Side-chain preferences of an antibody Fv directed at YjbR

The site on the YjbR protein from Sphingomonadales posed a problem of mixed chemistry. Across a helix, the loop after it and adjoining surfaces, small alanines and larger hydrophobic groups lay beside acidic side chains and exposed backbone. A binder had to cover the nonpolar patches without leaving buried polar groups unpaired. All structures and outcomes described here were computed by a predictive model, and none was tested experimentally.

Target sequence: MKDWAAVADYALSLPETEASTSYGQPAIKTRGKMFVSTGHVDGSFHVRSPHDEKAVLIATDPDSFWQTAHYETWPGLLVRYGTHDPERVACVIARAWWDQASARQRKAYGDRP

Starting Fv: VH: QVQLQESGPGLVAPSQSLSITCTVSGFSLTLYAVNWVRQPPGKGLEWLGMINVRGETNYNSALKSRLSISKDNSKSQVFLKMNSLHTDDTARYYCARVGYLALGYWGQGTTLTVSS VL: DIVLTQSPASLSASVGETVTITCRASGNVLDILAWYQQKQGKSPQLLVYYASNLADGVPSRFSGSGSGTQYSLKINSLQPDDFGSYYCQHVTGRAATFGGGTKLEIK

Binder residues carry the prefix H: (heavy chain) or L: (light chain), target residues carry none, and numbering is sequential along each chain. Each variant was built on and compared with the baseline, the best design up to that point.

(1) H:L101F/L:L30A altered two leucines, one in CDR-H3 packed against A5 and A8, the other in CDR-L1 against A19 and S20. The variant was predicted to bind far more loosely than the baseline. The model could not place it reliably. A rigid ring may have crowded the helix, or alanine may have fallen short of the strand.

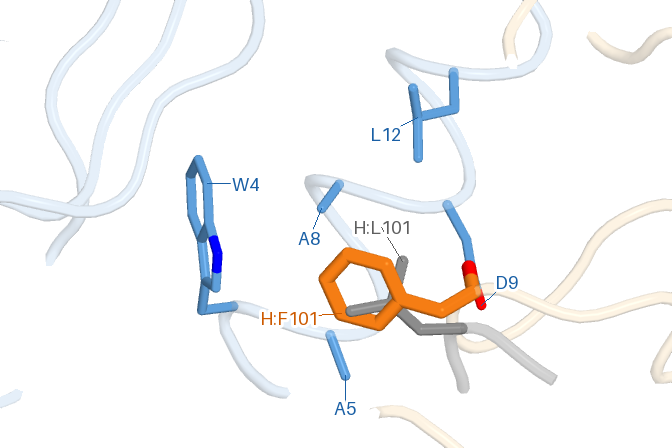
H:L101F beside W4, A5, A8, D9 and L12, with the old side chain in gray, the new one in orange and target residues in blue. The close-ups each come from a single predicted structure, whose polar contacts are dashed; the text counts only contacts that most of the models share.

(2) H:G99S/L:G93Q added side chains where a CDR-H3 glycine grazed D9 and a CDR-L3 glycine grazed L12. With these mutations, predicted binding was much poorer. No dependable complex emerged. Glycine fits tight spaces and permits unusual backbone angles, and either loop may have relied on this.

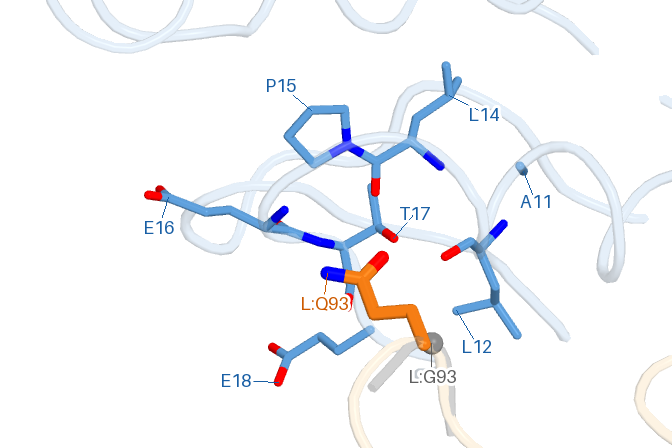
L:G93Q near L12, E16, T17 and E18, with the variant superposed on the baseline pose.

(3) H:L31D/H:N52Y/L:G93T changed three marginal contacts: H:L31 in CDR-H1 with Y10 and S13, H:N52 in CDR-H2 with S13, and L:G93 with L12. Once these were introduced, the Fv became a far weaker binder in the model. Its position was uncertain. A charge beside the Y10 ring, or added bulk at either other site, could have been responsible.

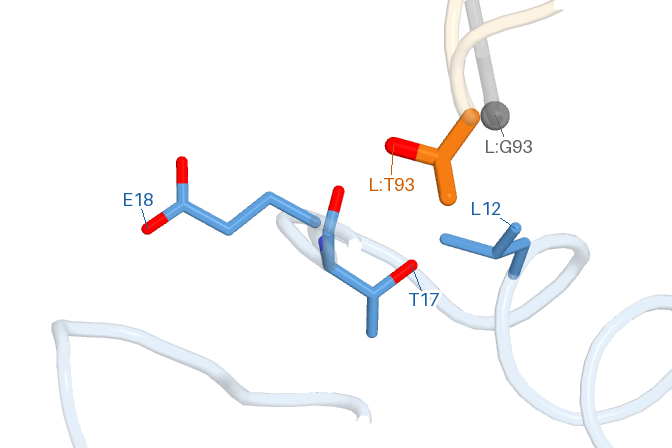
L:G93T near L12, T17 and E18, overlaid on the baseline pose.

(4) H:G99P/L:G93S returned to the glycines bordering D9 and L12. Computed binding was far looser than the baseline's. The orientation again remained unresolved. Even serine might have been too large in CDR-L3, although proline's constraint on the CDR-H3 backbone could alone have explained the result.

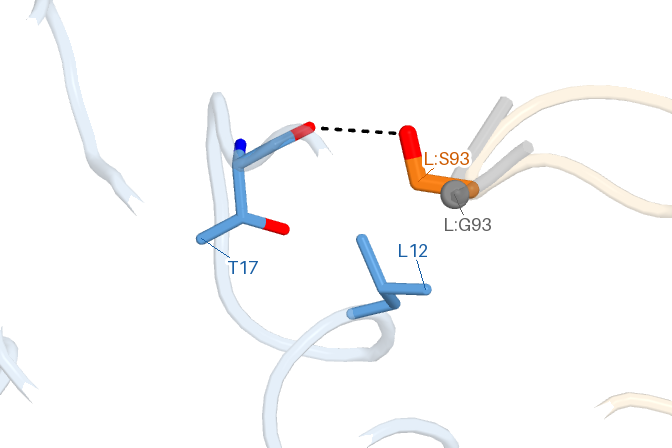
L:G93S beside L12 and T17.

(5) H:L31Y/H:Y32H/L:D56N replaced CDR-H1 residues that lightly touched Y10 and S13 (H:L31) and D9 (H:Y32), together with a CDR-L2 aspartate at the edge of K2. Binding was expected to be poorer with these mutations. No trustworthy arrangement was found. More polar groups in CDR-H1 may have suited the helix less well, and a weak attraction to K2 may have been lost.

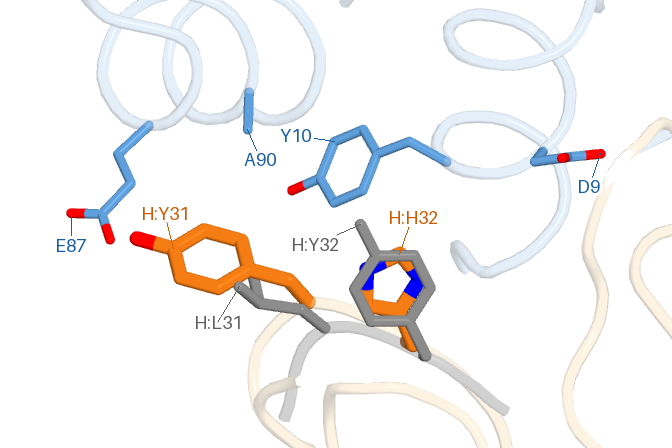
H:L31Y/H:Y32H with D9, Y10, E87 and A90.

(6) H:Y32F/H:L101G/L:R94K removed the hydroxyl from the tyrosine near D9, deleted the side chain covering A5 and A8, and shortened a CDR-L3 arginine that brushed T17. The Fv became a much weaker predicted binder. It had no well-defined pose. Since two mutations were conservative, loss of the leucine's packing seemed the likeliest cause.

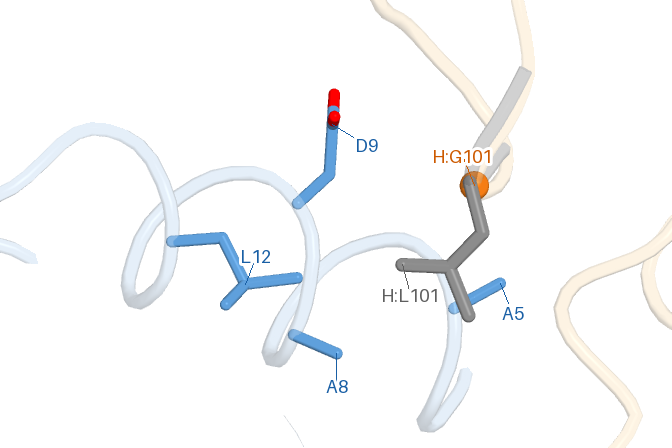
H:L101G near A5, A8, D9 and L12, superposed on the baseline pose.

(7) H:L101I/L:Y49L exchanged the leucine on A5 and A8 for its isomer and replaced a framework tyrosine that hydrogen-bonded to D3 and rested on A5. The variant was modelled as binding far less tightly. Its placement was unreliable. Leucine could not supply the bond to D3, and isoleucine, which branches nearer the backbone, may have fitted the alanines poorly.

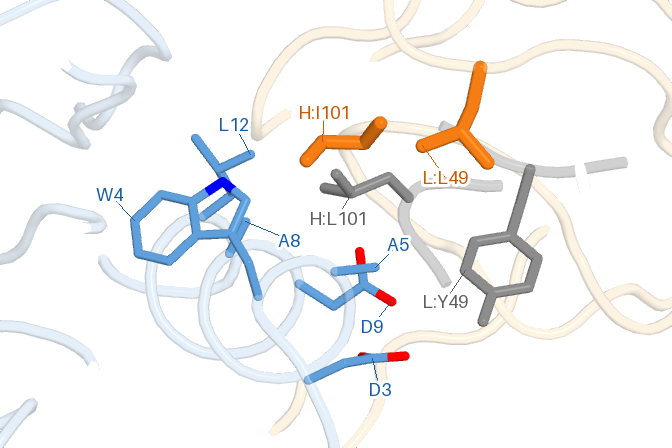
H:L101I/L:Y49L with D3, W4, A5, A8, D9 and L12.

(8) H:L31F/H:R54N/H:E56Q changed the leucine grazing Y10 and S13 and two CDR-H2 residues. H:R54 had packed on P15 and Y109 and hydrogen-bonded to the backbone of A108 and Y109, while H:E56 had skimmed P15. With these mutations, predicted binding was far better, and the variant became the baseline. H:F31 packed against Y10 and A90, H:N54 kept the packing on P15 and Y109 without the hydrogen bonds, and H:Q56 lightly touched P15 and A108. Fuller nonpolar contact at Y10 was a plausible source of the gain, though no mutation was tested alone.

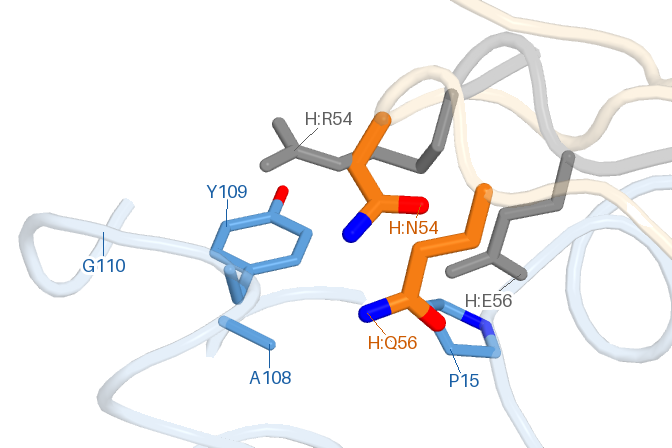
H:R54N/H:E56Q beside P15, A108, Y109 and G110.

(9) H:F31H/H:Y32Q/L:Y50R replaced three aromatics: H:F31 on Y10 and A90, H:Y32 now packed on D9 and Y10, and L:Y50 of CDR-L2 on W4. Once these were introduced, the Fv was computed to be a far weaker binder. H:H31 stayed on Y10 and hydrogen-bonded to E87, and H:Q32 bonded to S13, but L:R50 scarcely reached W4 and H:L101 lost its packing on A5. The new hydrogen bonds apparently did not compensate for the surrendered packing.

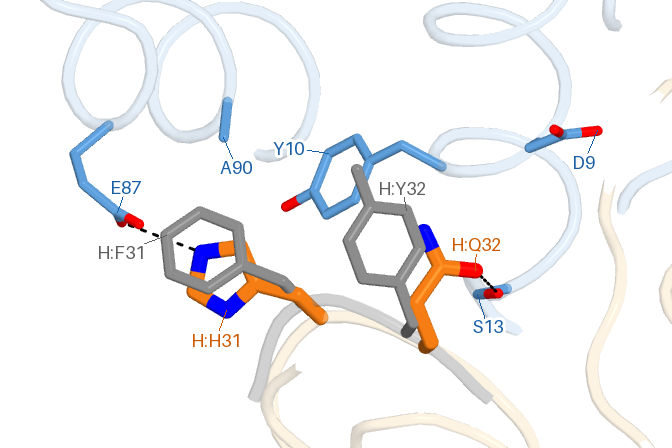
H:F31H/H:Y32Q with D9, Y10, S13, E87 and A90.

(10) H:Y32H/H:Y100F/L:Y50P altered the tyrosines lying on D9 and Y10, bonding through the CDR-H3 backbone to D9, and resting on W4, respectively. Predicted binding fell far below the baseline's. The model settled on no clear complex. Phenylalanine could in principle keep a backbone bond, so suspicion fell on the smaller ring at H:32 and the proline facing W4.

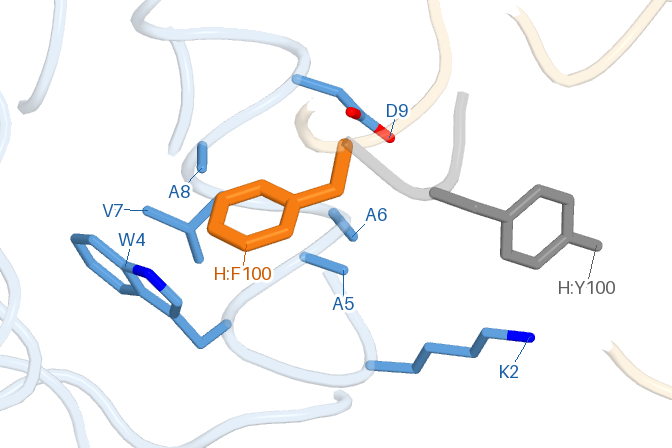
H:Y100F near K2, A5, A6 and D9, overlaid on the baseline pose.

(11) H:G99E/L:R94T replaced the glycine next to D9 and the arginine that, in this baseline, packed on E16 and formed a salt bridge with E18. Binding was expected to be much poorer with this pair. No convincing pose was obtained. Threonine could not retain the salt bridge, and glutamate probably brought both crowding and like charge to D9.

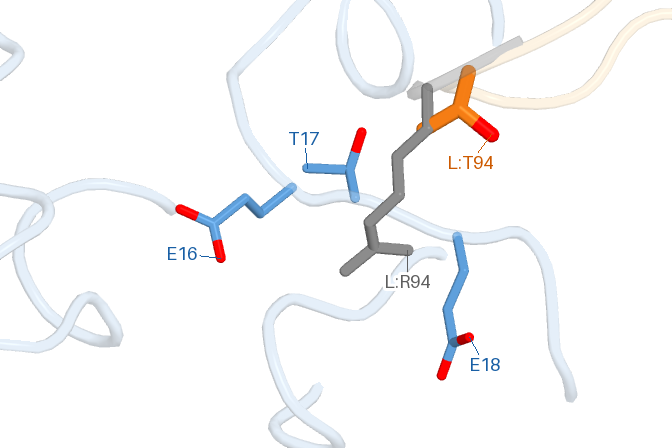
L:R94T beside E16, T17 and E18.

(12) H:N52R/H:L101G changed an asparagine now packed on P15 and the leucine that covered A5 and A8 while its backbone bonded to D9. The resulting Fv was a far weaker predicted binder. Its location on the target was doubtful. Glycine presumably left the alanines uncovered, and arginine may have been too long for the space beside P15.

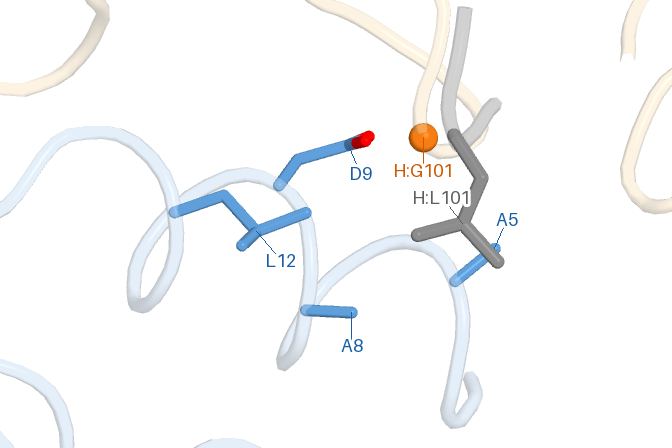
H:L101G with A5, A8, D9 and L12, superposed on the baseline pose.

(13) H:Y100E/L:R94N replaced the tyrosine whose backbone bonded to D9 and the arginine engaging E16 and E18. The variant was predicted to bind about as well as the baseline, which was retained. H:E100 preserved the backbone bond, whereas L:N94 only brushed E16 and T17. Unless the mutations offset each other, neither the ring nor the salt bridge was essential, which pointed to H:G99E as the main liability in variant 11.

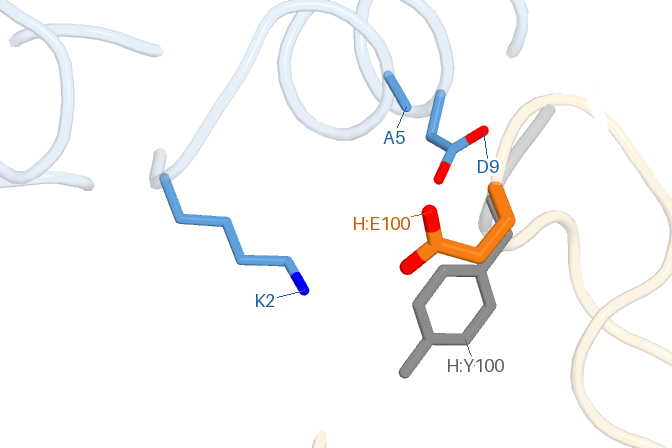
H:Y100E near K2, A5 and D9.

(14) H:N54A/H:Q56E shortened the residue on P15 and Y109 and restored the original glutamate where glutamine had skimmed P15 and A108. With these mutations, computed binding was better, and both were carried forward. H:A54 packed on P15 alone, and H:E56 formed a salt bridge with R104. The charge pair may have helped, as may placing a small nonpolar group against the proline.

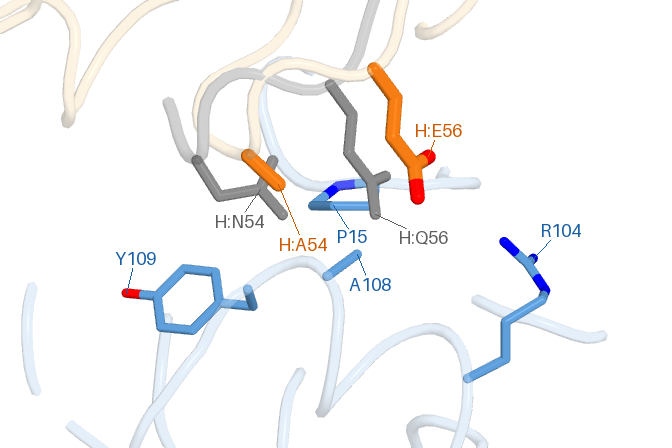
H:N54A/H:Q56E with P15, R104, A108 and Y109.

(15) H:N52D/H:L101H introduced a charge at the asparagine on P15 and a polar ring at the leucine engaging A5, A8 and D9. The Fv became a much weaker binder in the prediction. No stable placement was identified. Both mutations probably put more polar groups against nonpolar surfaces that could not replace their lost hydration.

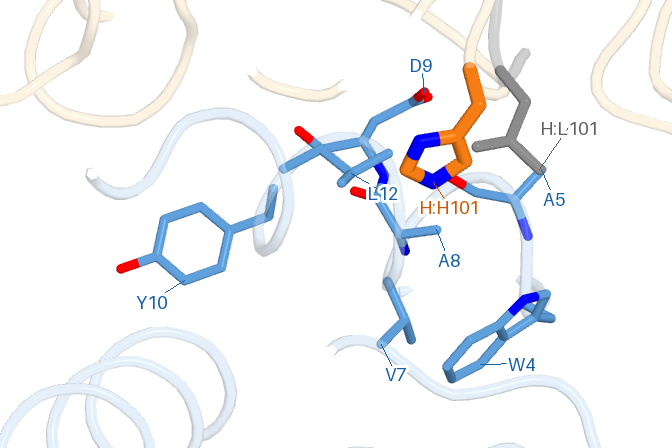
H:L101H near W4, A5, A8, D9 and L12, overlaid on the baseline pose.

(16) H:F31M/L:V91L changed the phenylalanine, by then packed only on Y10, and a CDR-L3 valine without persistent target contact. The variant was predicted to bind more tightly and became the baseline. H:M31 still packed on Y10, and L:L91 likewise made no steady contact. The contacts did not explain the gain, although a flexible methionine or altered packing within the Fv might have improved the fit.

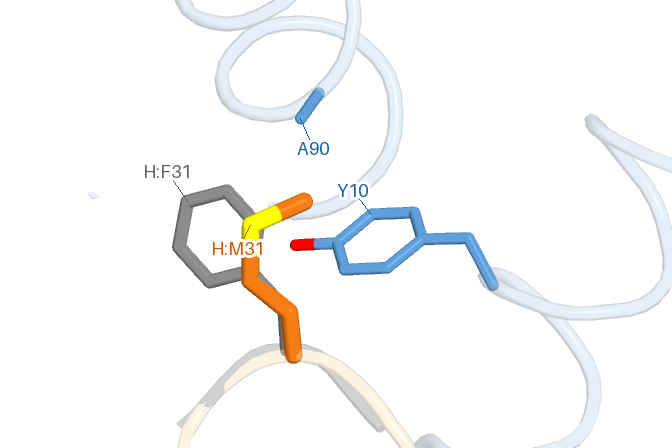
H:F31M beside Y10 and A90.

Variant 16 was the best design overall, with a confidently modelled interface and far better predicted binding than the starting Fv. Its net mutations were H:L31M/H:R54A/L:V91L.

Final Fv: VH: QVQLQESGPGLVAPSQSLSITCTVSGFSLTMYAVNWVRQPPGKGLEWLGMINVAGETNYNSALKSRLSISKDNSKSQVFLKMNSLHTDDTARYYCARVGYLALGYWGQGTTLTVSS VL: DIVLTQSPASLSASVGETVTITCRASGNVLDILAWYQQKQGKSPQLLVYYASNLADGVPSRFSGSGSGTQYSLKINSLQPDDFGSYYCQHLTGRAATFGGGTKLEIK

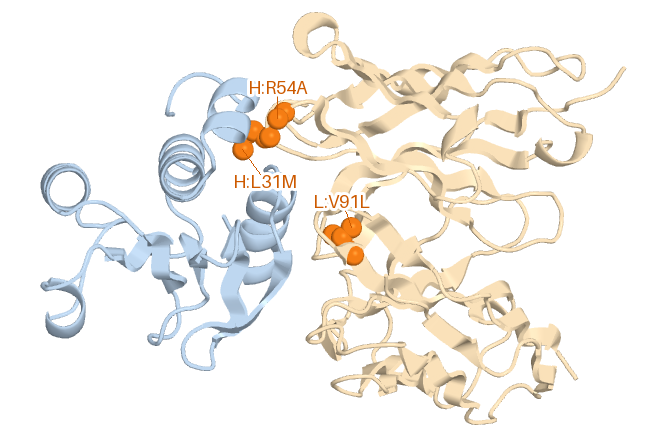
The final complex, with the target in pale blue, the binder in pale orange and side chains differing from the start as orange spheres.

The predictions favored nonpolar cover along the target helix, supported by backbone hydrogen bonds. Leucine at H:101 lay over A5 and A8, tyrosine at H:32 over D9 and Y10, and tyrosine at L:50 against W4, while H:V98 packed on D9 and L:L30 on A19 and S20. Position H:31 was best served by a sizeable hydrophobic residue, methionine or phenylalanine, against Y10. The backbones of H:Y100 and H:L101 bonded to D9, and those of H:A33 and H:V53 to S13. Around P15, compact side chains were favored, asparagine at H:52 and alanine at H:54.

Charge pairs appeared less dependable. The salt bridge from L:R94 could be lost with little predicted change, and in the final model H:E56 lay near the like-charged E16, with the R104 bridge no longer evident. The predictions argued against replacing H:L101 or the glycines H:G99 and L:G93, against bulk or charge at H:52, against polar groups at H:31, and against giving up the tyrosines at H:32, L:49 and L:50. Because every variant combined mutations, these preferences remained inferences rather than isolated effects.